The surface this binder covers on 7,8-dihydroneopterin aldolase from Spiribacter takes in a short helical stretch, the loop and strand that follow it, and a second loop nearby. It offers a tryptophan, a phenylalanine, prolines and several charged side chains. The binder is a 72-residue miniprotein that meets it mainly through its first two helices.

Target sequence: MDTVFLQGLELRAVIGVHDWERAFAQRLRVDLRLSVDTAPAARSDALEDAVDYARLAEALTRTAAESSYQLIETLADRLAMQALDNPAVQRVQLTLHKPGAVPAAQGVGVTIERSQQEAL

Starting binder: SEEADVRALKAFLEMLQKHIAKDYTYATVQQLLAFYQAQLKENEEEPEKEQGVIQAIRDIIAFLEKYLKENQ

Predicted complex (target, then binder):
């Protein structure tokens, strides 16, 4: 199974439990790895046969900007399920980075994996 | 939006100015300062896009720094 990926996608979201975290949309970063078969796109050279990662990035950006979850796990799950709205995507591995949450670290985050069966 | 974020940050600063001594320990205020310093650094990577948010965060940091200095 081939992989299509988005690395370092910047998002804005209200995220966290504390009043000071919820005062504004924080910058987050997402890495996505999508398990897909790329052979159809390679044969046709047609965009409709490929994962439209630009449109996916726009959709994820909008979902995050409209969200106000407390937990990064919840936001990560929602974004992963959104990637699975495309039935060609068999699995998604999504890492959500919350930079600046622990000053001594570059950030904290969660990595999750979801598949088409979990989307049902 | 940036404008909504700026309004919320300004409202949060006003709340801090009125209630910080009652609602937060010294150690928690140190955590707030560290949090907003980290947020400023992240937002300054693209300053043209987030000027209002950057300034509102700076105003919060200035208040917290003054508070910590005065309450050591």

Every binding verdict here comes from scoring the interface of a predicted structure, so both structures and outcomes are computed rather than measured. Each candidate is built from the running best and compared with it.

## Isoleucine at 32

Q: What happens with isoleucine in place of Leu32, in the binder's second helix?

A: Predicted binding is greatly improved, and this candidate becomes the running best. Both side chains rest against the target's Trp20, while binder Tyr24 gains a hydrogen bond to target Asp19. Isoleucine is the same size as leucine but branches closer to the backbone, so its shape may suit the tryptophan ring better.

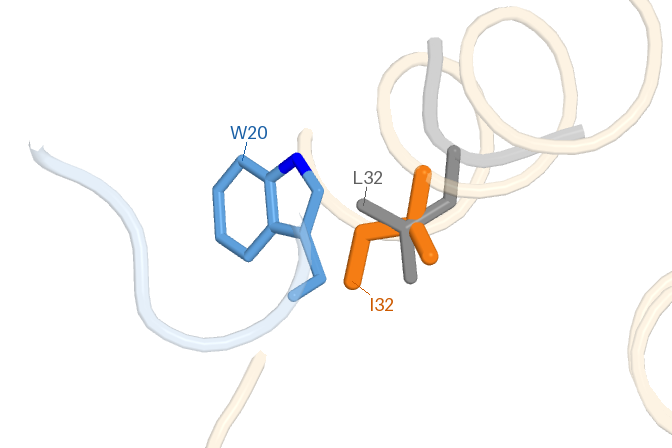
Isoleucine (orange) in place of Leu32 (gray), with the target's Trp20 in blue. Dashes in these pictures mark polar contacts in a single prediction; the text goes by what most predictions agree on, which may be fewer bonds.

## Tryptophan at 35

Q: How does tryptophan in place of Phe35, a turn further along the binder's helix, fare?

A: It scores below the running best, so phenylalanine stays. Phe35 touches the target's Trp20, Glu21 and Gln26. Tryptophan keeps these and adds Phe24, but binder Gln39 loses contact with Gln26. The larger ring may crowd its neighbors.

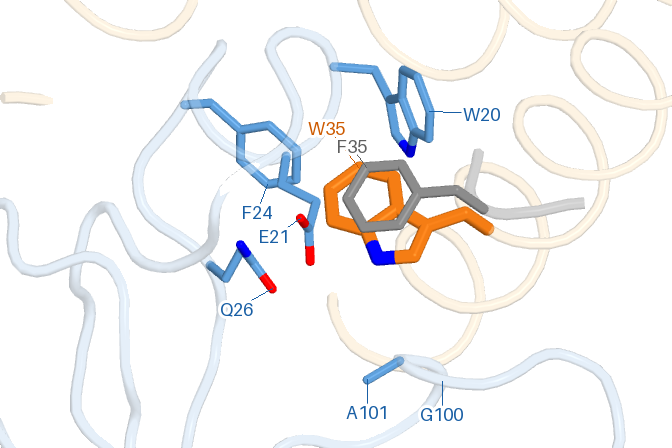
Tryptophan in place of Phe35, near target Trp20, Glu21, Phe24 and Gln26.

## Isoleucine at 42, alanine at 46

Q: What about isoleucine in place of Glu42, late in the binder's second helix, with alanine in place of Glu46 in the following loop?

A: Predicted affinity is much higher, and both swaps carry forward. Glu42 touches target Pro99 and forms a salt bridge and a backbone hydrogen bond with Arg27, whereas Ile42 simply lies against both. Glu46 sits near the like-charged target Glu10, while Ala46 touches Arg27.

Nearby contacts rearrange. Binder Asn43 moves its hydrogen bond from target Arg12 to Arg27, the backbone of binder Glu48 bonds to Arg27, and binder Asp5 pairs with Arg12. The binder's Glu45 loses its salt bridge to Arg27, and its Gln39 leaves Gln26. Better nonpolar contact and less repulsion are both plausible causes, but this candidate cannot separate them.

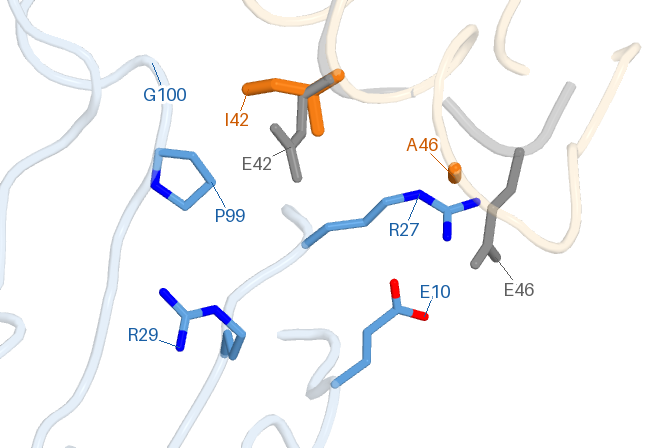
Isoleucine in place of Glu42 and alanine in place of Glu46, with target Glu10, Arg27, Arg29 and Pro99.

## Arginines at 36 and 39

Q: What follows from arginine in place of both Tyr36 and Gln39, midway along the binder's second helix?

A: Predicted binding is sharply reduced, and the pair is dropped. Tyr36 hydrogen-bonds to the backbone of target Trp20 and touches Trp20 and Phe24, while Gln39 also meets Phe24. The arginines cannot be placed reliably, so their contacts are unknown. Charge may suit this aromatic patch poorly, though neither swap can be blamed alone.

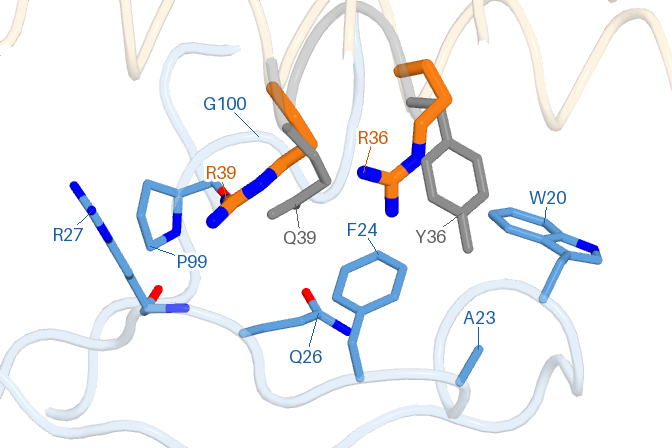
Arginines in place of Tyr36 and Gln39, with target residues including Trp20, Phe24 and Gln26.

## Lysine at 35

Q: How does the binder respond to lysine in place of Phe35?

A: The swap is expected to hurt badly and is not kept. Lysine still touches target Trp20 and Gln26, and hydrogen-bonds to Gln26 and the Pro99 backbone. However, it gives up Glu21 and Phe24 and brings a positive charge near target Lys98. Binder Asp5 also lets go of Phe24 and Ala25, and binder Thr28 of Trp20. The new bonds probably cannot repay the repulsion and the missing ring.

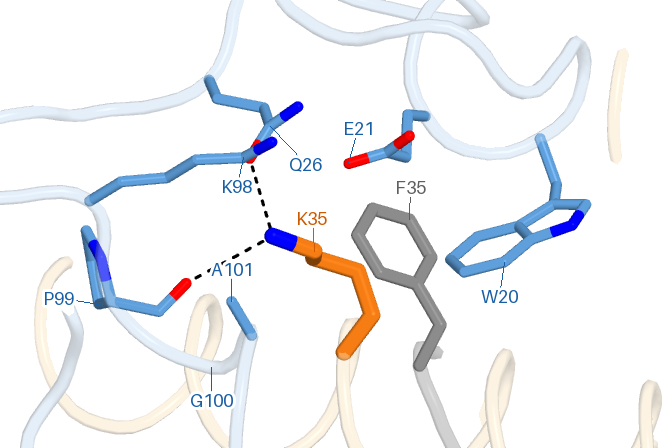
Lysine in place of Phe35, among target Trp20, Glu21, Gln26, Lys98 and Pro99.

## Phenylalanine at 32

Q: What does phenylalanine in place of the binder's Ile32 do?

A: This candidate scores far below the running best, and isoleucine remains. Either residue meets target Trp20, and binder Phe12 even gains contact with Asp19. The contacts do not explain the drop, although a bulky ring may fit this spot poorly.

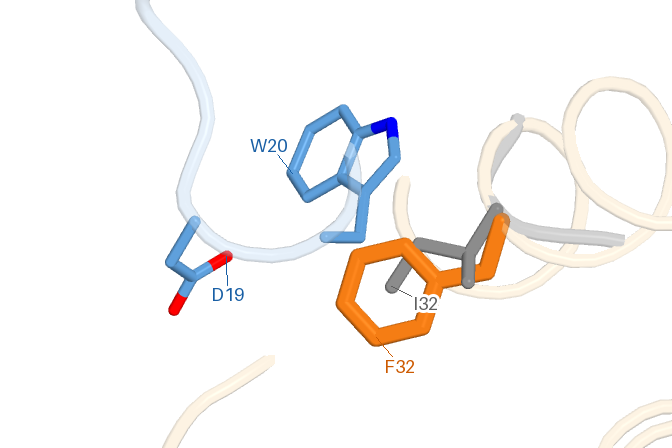
Phenylalanine in place of Ile32, beside target Asp19 and Trp20.

## Methionine at 42

Q: Where does methionine in place of the binder's Ile42 rank?

A: Predicted affinity is much lower, so the swap is set aside. Methionine keeps the target's Arg27 and Pro99 and reaches Leu28 and Arg29 too, while binder Gln39 bonds to Gln26. Yet binder Asp5 loses Phe24 and Ala25, and binder Tyr36 no longer leans on Trp20. The longer chain may gain local contact by shifting the binder off the aromatic patch.

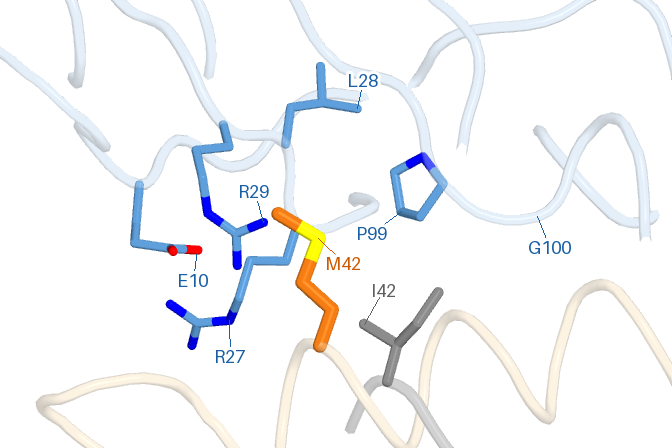
Methionine in place of Ile42, with target Arg27, Leu28, Arg29 and Pro99.

## Phenylalanine at 42

Q: And phenylalanine in place of Ile42?

A: It is expected to reduce affinity greatly, and the running best stands. The ring touches target Arg27 and Pro99, as isoleucine does, and the residue adds a backbone hydrogen bond to Arg27. Meanwhile, the binder's Asn43 and Glu48 lose their bonds to Arg27, and its Asp5 loses the salt bridge to Arg12. Extra bulk seems to disturb the surrounding polar network.

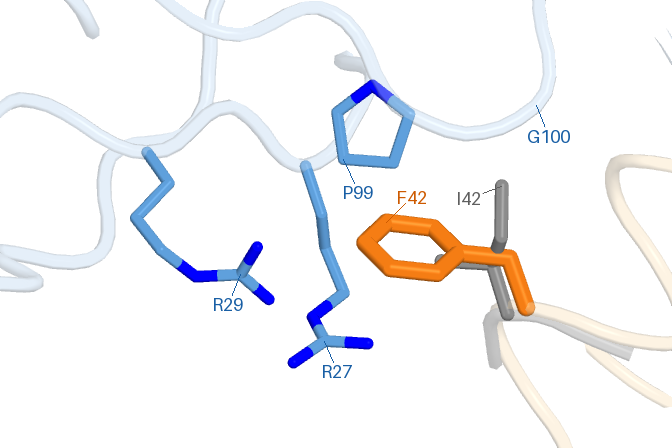
Phenylalanine in place of Ile42, near target Arg27, Arg29, Pro99 and Gly100.

## Asparagine at 5

Q: What is the effect of asparagine in place of Asp5, in the binder's first helix?

A: Predicted binding is essentially unchanged, and aspartate stays. The neutral amide loses the salt bridge to target Arg12 but still touches Phe24 and Ala25 and hydrogen-bonds to the Ala25 backbone. That suggests the charge itself contributes little.

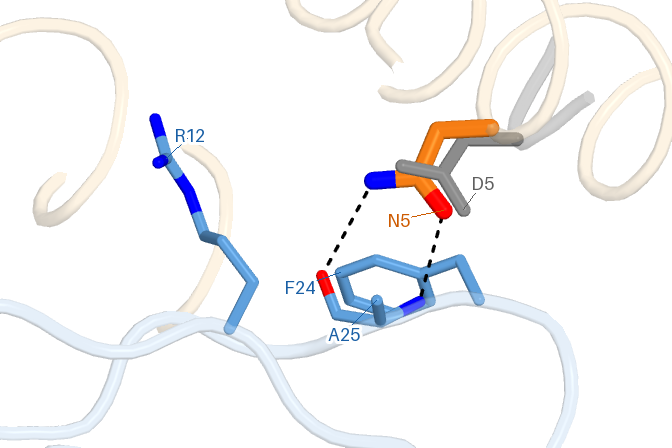
Asparagine in place of Asp5, with target Arg12, Phe24 and Ala25.

## Glycine at 8

Q: How does glycine in place of Ala8, also in the binder's first helix, compare?

A: It scores above the running best and takes over that role. Both residues only graze target Ala23, so the contacts leave the gain unexplained. Losing a methyl group might let the helix settle differently, though glycine generally makes helices less stable.

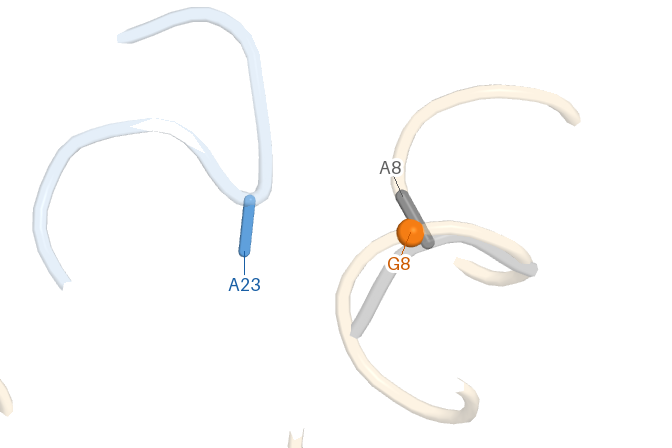
Glycine in place of Ala8, next to target Ala23.

## Arginine at 42

Q: What comes of arginine in place of the binder's Ile42?

A: Predicted binding is reduced, and isoleucine is retained. Arginine keeps contact with target Arg27 and Pro99 and hydrogen-bonds to the Pro99 backbone, but binder Glu48 loses its backbone bond to Arg27. A long, positive side chain may be an awkward neighbor for that target arginine.

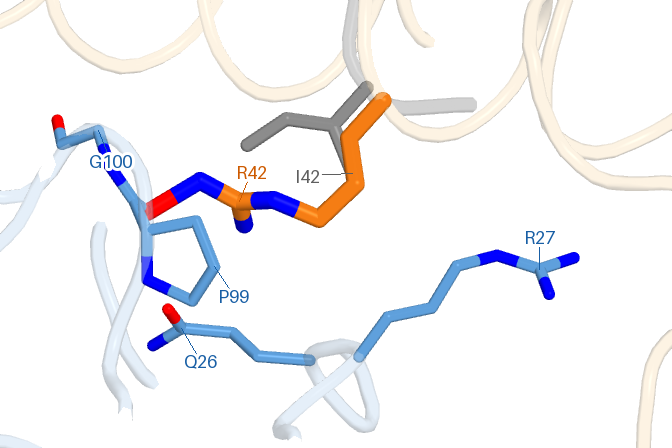
Arginine in place of Ile42, alongside target Gln26, Arg27, Pro99 and Gly100.

## Tryptophan at 36

Q: What if the binder has tryptophan in place of Tyr36?

A: Predicted affinity is lower, so tyrosine stays. Tryptophan still lies against target Trp20 and Phe24 and adds Ala23, but the hydrogen bond to the Trp20 backbone disappears. That bond may be worth more than the added ring surface.

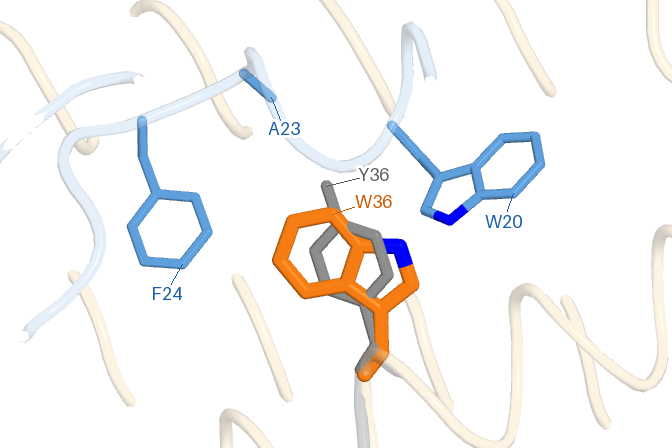
Tryptophan in place of Tyr36, with target Trp20, Ala23 and Phe24.

## Tryptophans at 12 and 34

Q: How about tryptophan in place of both Phe12, in the binder's first helix, and Ala34, in its second?

A: The candidate scores about level with the running best, and neither swap is kept. Position 12 touches target Trp20 and Ala23 with either ring, and position 34 only brushes Pro103 before and after. Binder Ala38 picks up target Gly100, but the added bulk apparently finds little to do.

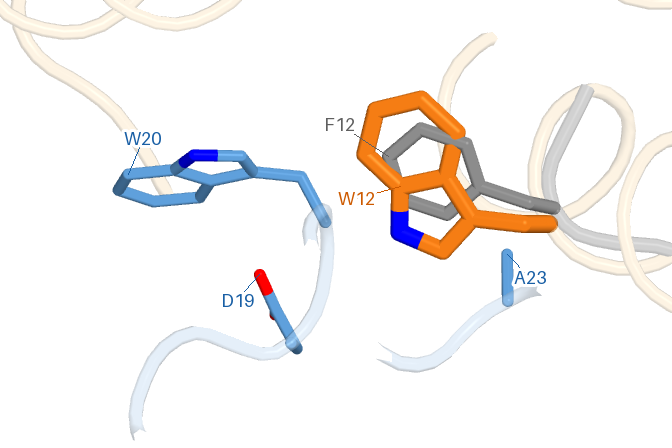
Tryptophan in place of Phe12, near target Asp19, Trp20 and Ala23.

## Arginine at 43

Q: What does arginine in place of Asn43, near the end of the binder's second helix, bring?

A: This swap is expected to hurt, and it is left behind. Asparagine hydrogen-bonds to target Arg27. Arginine instead touches Phe24 and sets its charge near both Arg12 and Arg27. The binder's Ile42 and Ala46 lose contact with Arg27, and its Asp5 unpairs from Arg12. Repulsion is a likely cause.

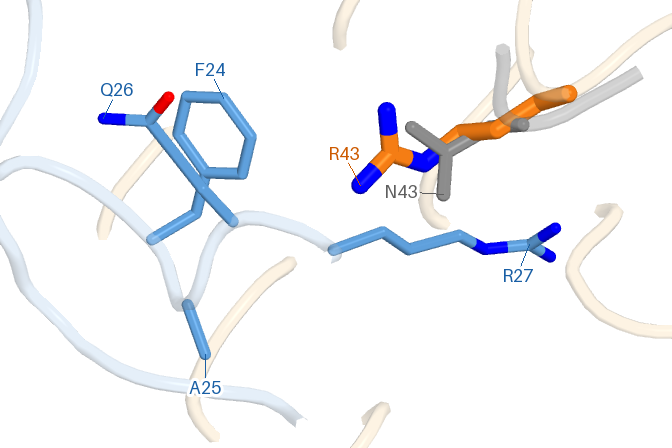
Arginine in place of Asn43, beside target Phe24, Ala25, Gln26 and Arg27.

## Asparagine at 5, with glycine at 8

Q: With Gly8 now in the binder, how does asparagine in place of Asp5 fare?

A: Predicted binding is again about unchanged, and Asp5 remains. The salt bridge to target Arg12 goes, while the contacts with Phe24 and Ala25 and the backbone hydrogen bond survive. The charge looks dispensable in this setting too.

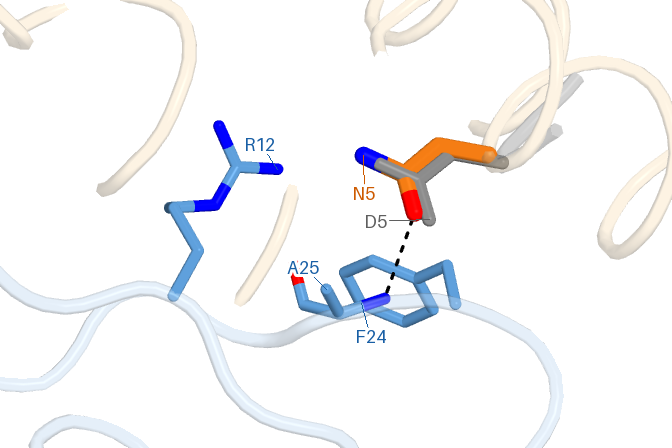
Asparagine in place of Asp5, shown against target Arg12, Phe24 and Ala25.

## Tyrosine at 12

Q: What happens with tyrosine in place of the binder's Phe12?

A: Predicted affinity hardly moves, so phenylalanine is kept. Tyrosine holds on to target Trp20 and Ala23, and also touches and hydrogen-bonds to Asp19. The new bond may merely replace ones those groups would otherwise make with water.

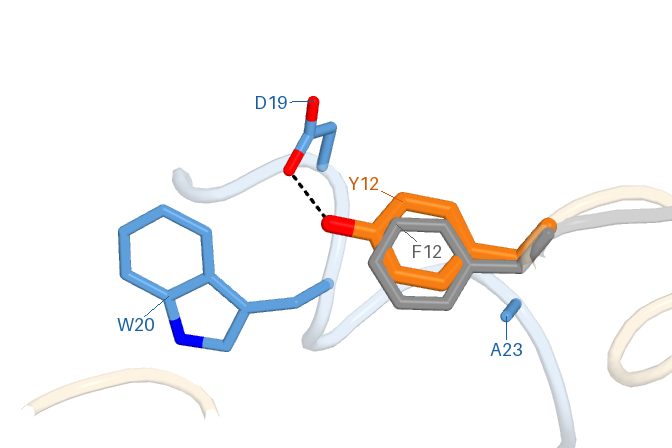
Tyrosine in place of Phe12, with target Asp19, Trp20 and Ala23.

## What the predictions favor

The best design overall has isoleucine in place of both Leu32 and Glu42, alanine in place of Glu46 and glycine in place of Ala8. It scores far above the start, and its interface is modelled with confidence.

Final binder: SEEADVRGLKAFLEMLQKHIAKDYTYATVQQILAFYQAQLKINEEAPEKEQGVIQAIRDIIAFLEKYLKENQ

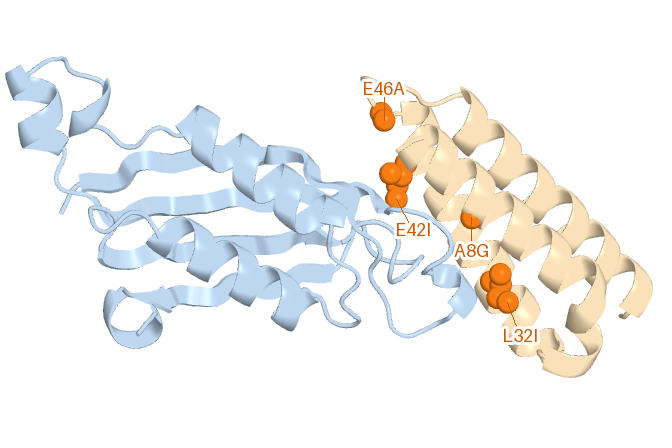
The whole final complex, with the target pale blue, the binder pale orange and the side chains that differ from the start as orange spheres.

Around the target's Trp20 and Phe24, the predictions favor closely fitted, largely nonpolar binder side chains: isoleucine at 32, phenylalanine at 35, and tyrosine at 36 with its bond to the target backbone. Binder position 12 accepts several aromatic rings, and position 5 takes aspartate or asparagine. Glycine is preferred to alanine at 8, for unclear reasons.

Around the target's Arg27 and Pro99, they favor compact, uncharged binder residues: isoleucine at 42 together with alanine at 46, and a hydrogen-bonding asparagine at 43.

They disfavor positive charge near the target's Arg12, Arg27 and Lys98, and longer or bulkier side chains at binder positions 32, 35, 36 and 42. An extra contact is not enough to raise predicted affinity here, so judge each swap by what it disturbs as well as by what it touches.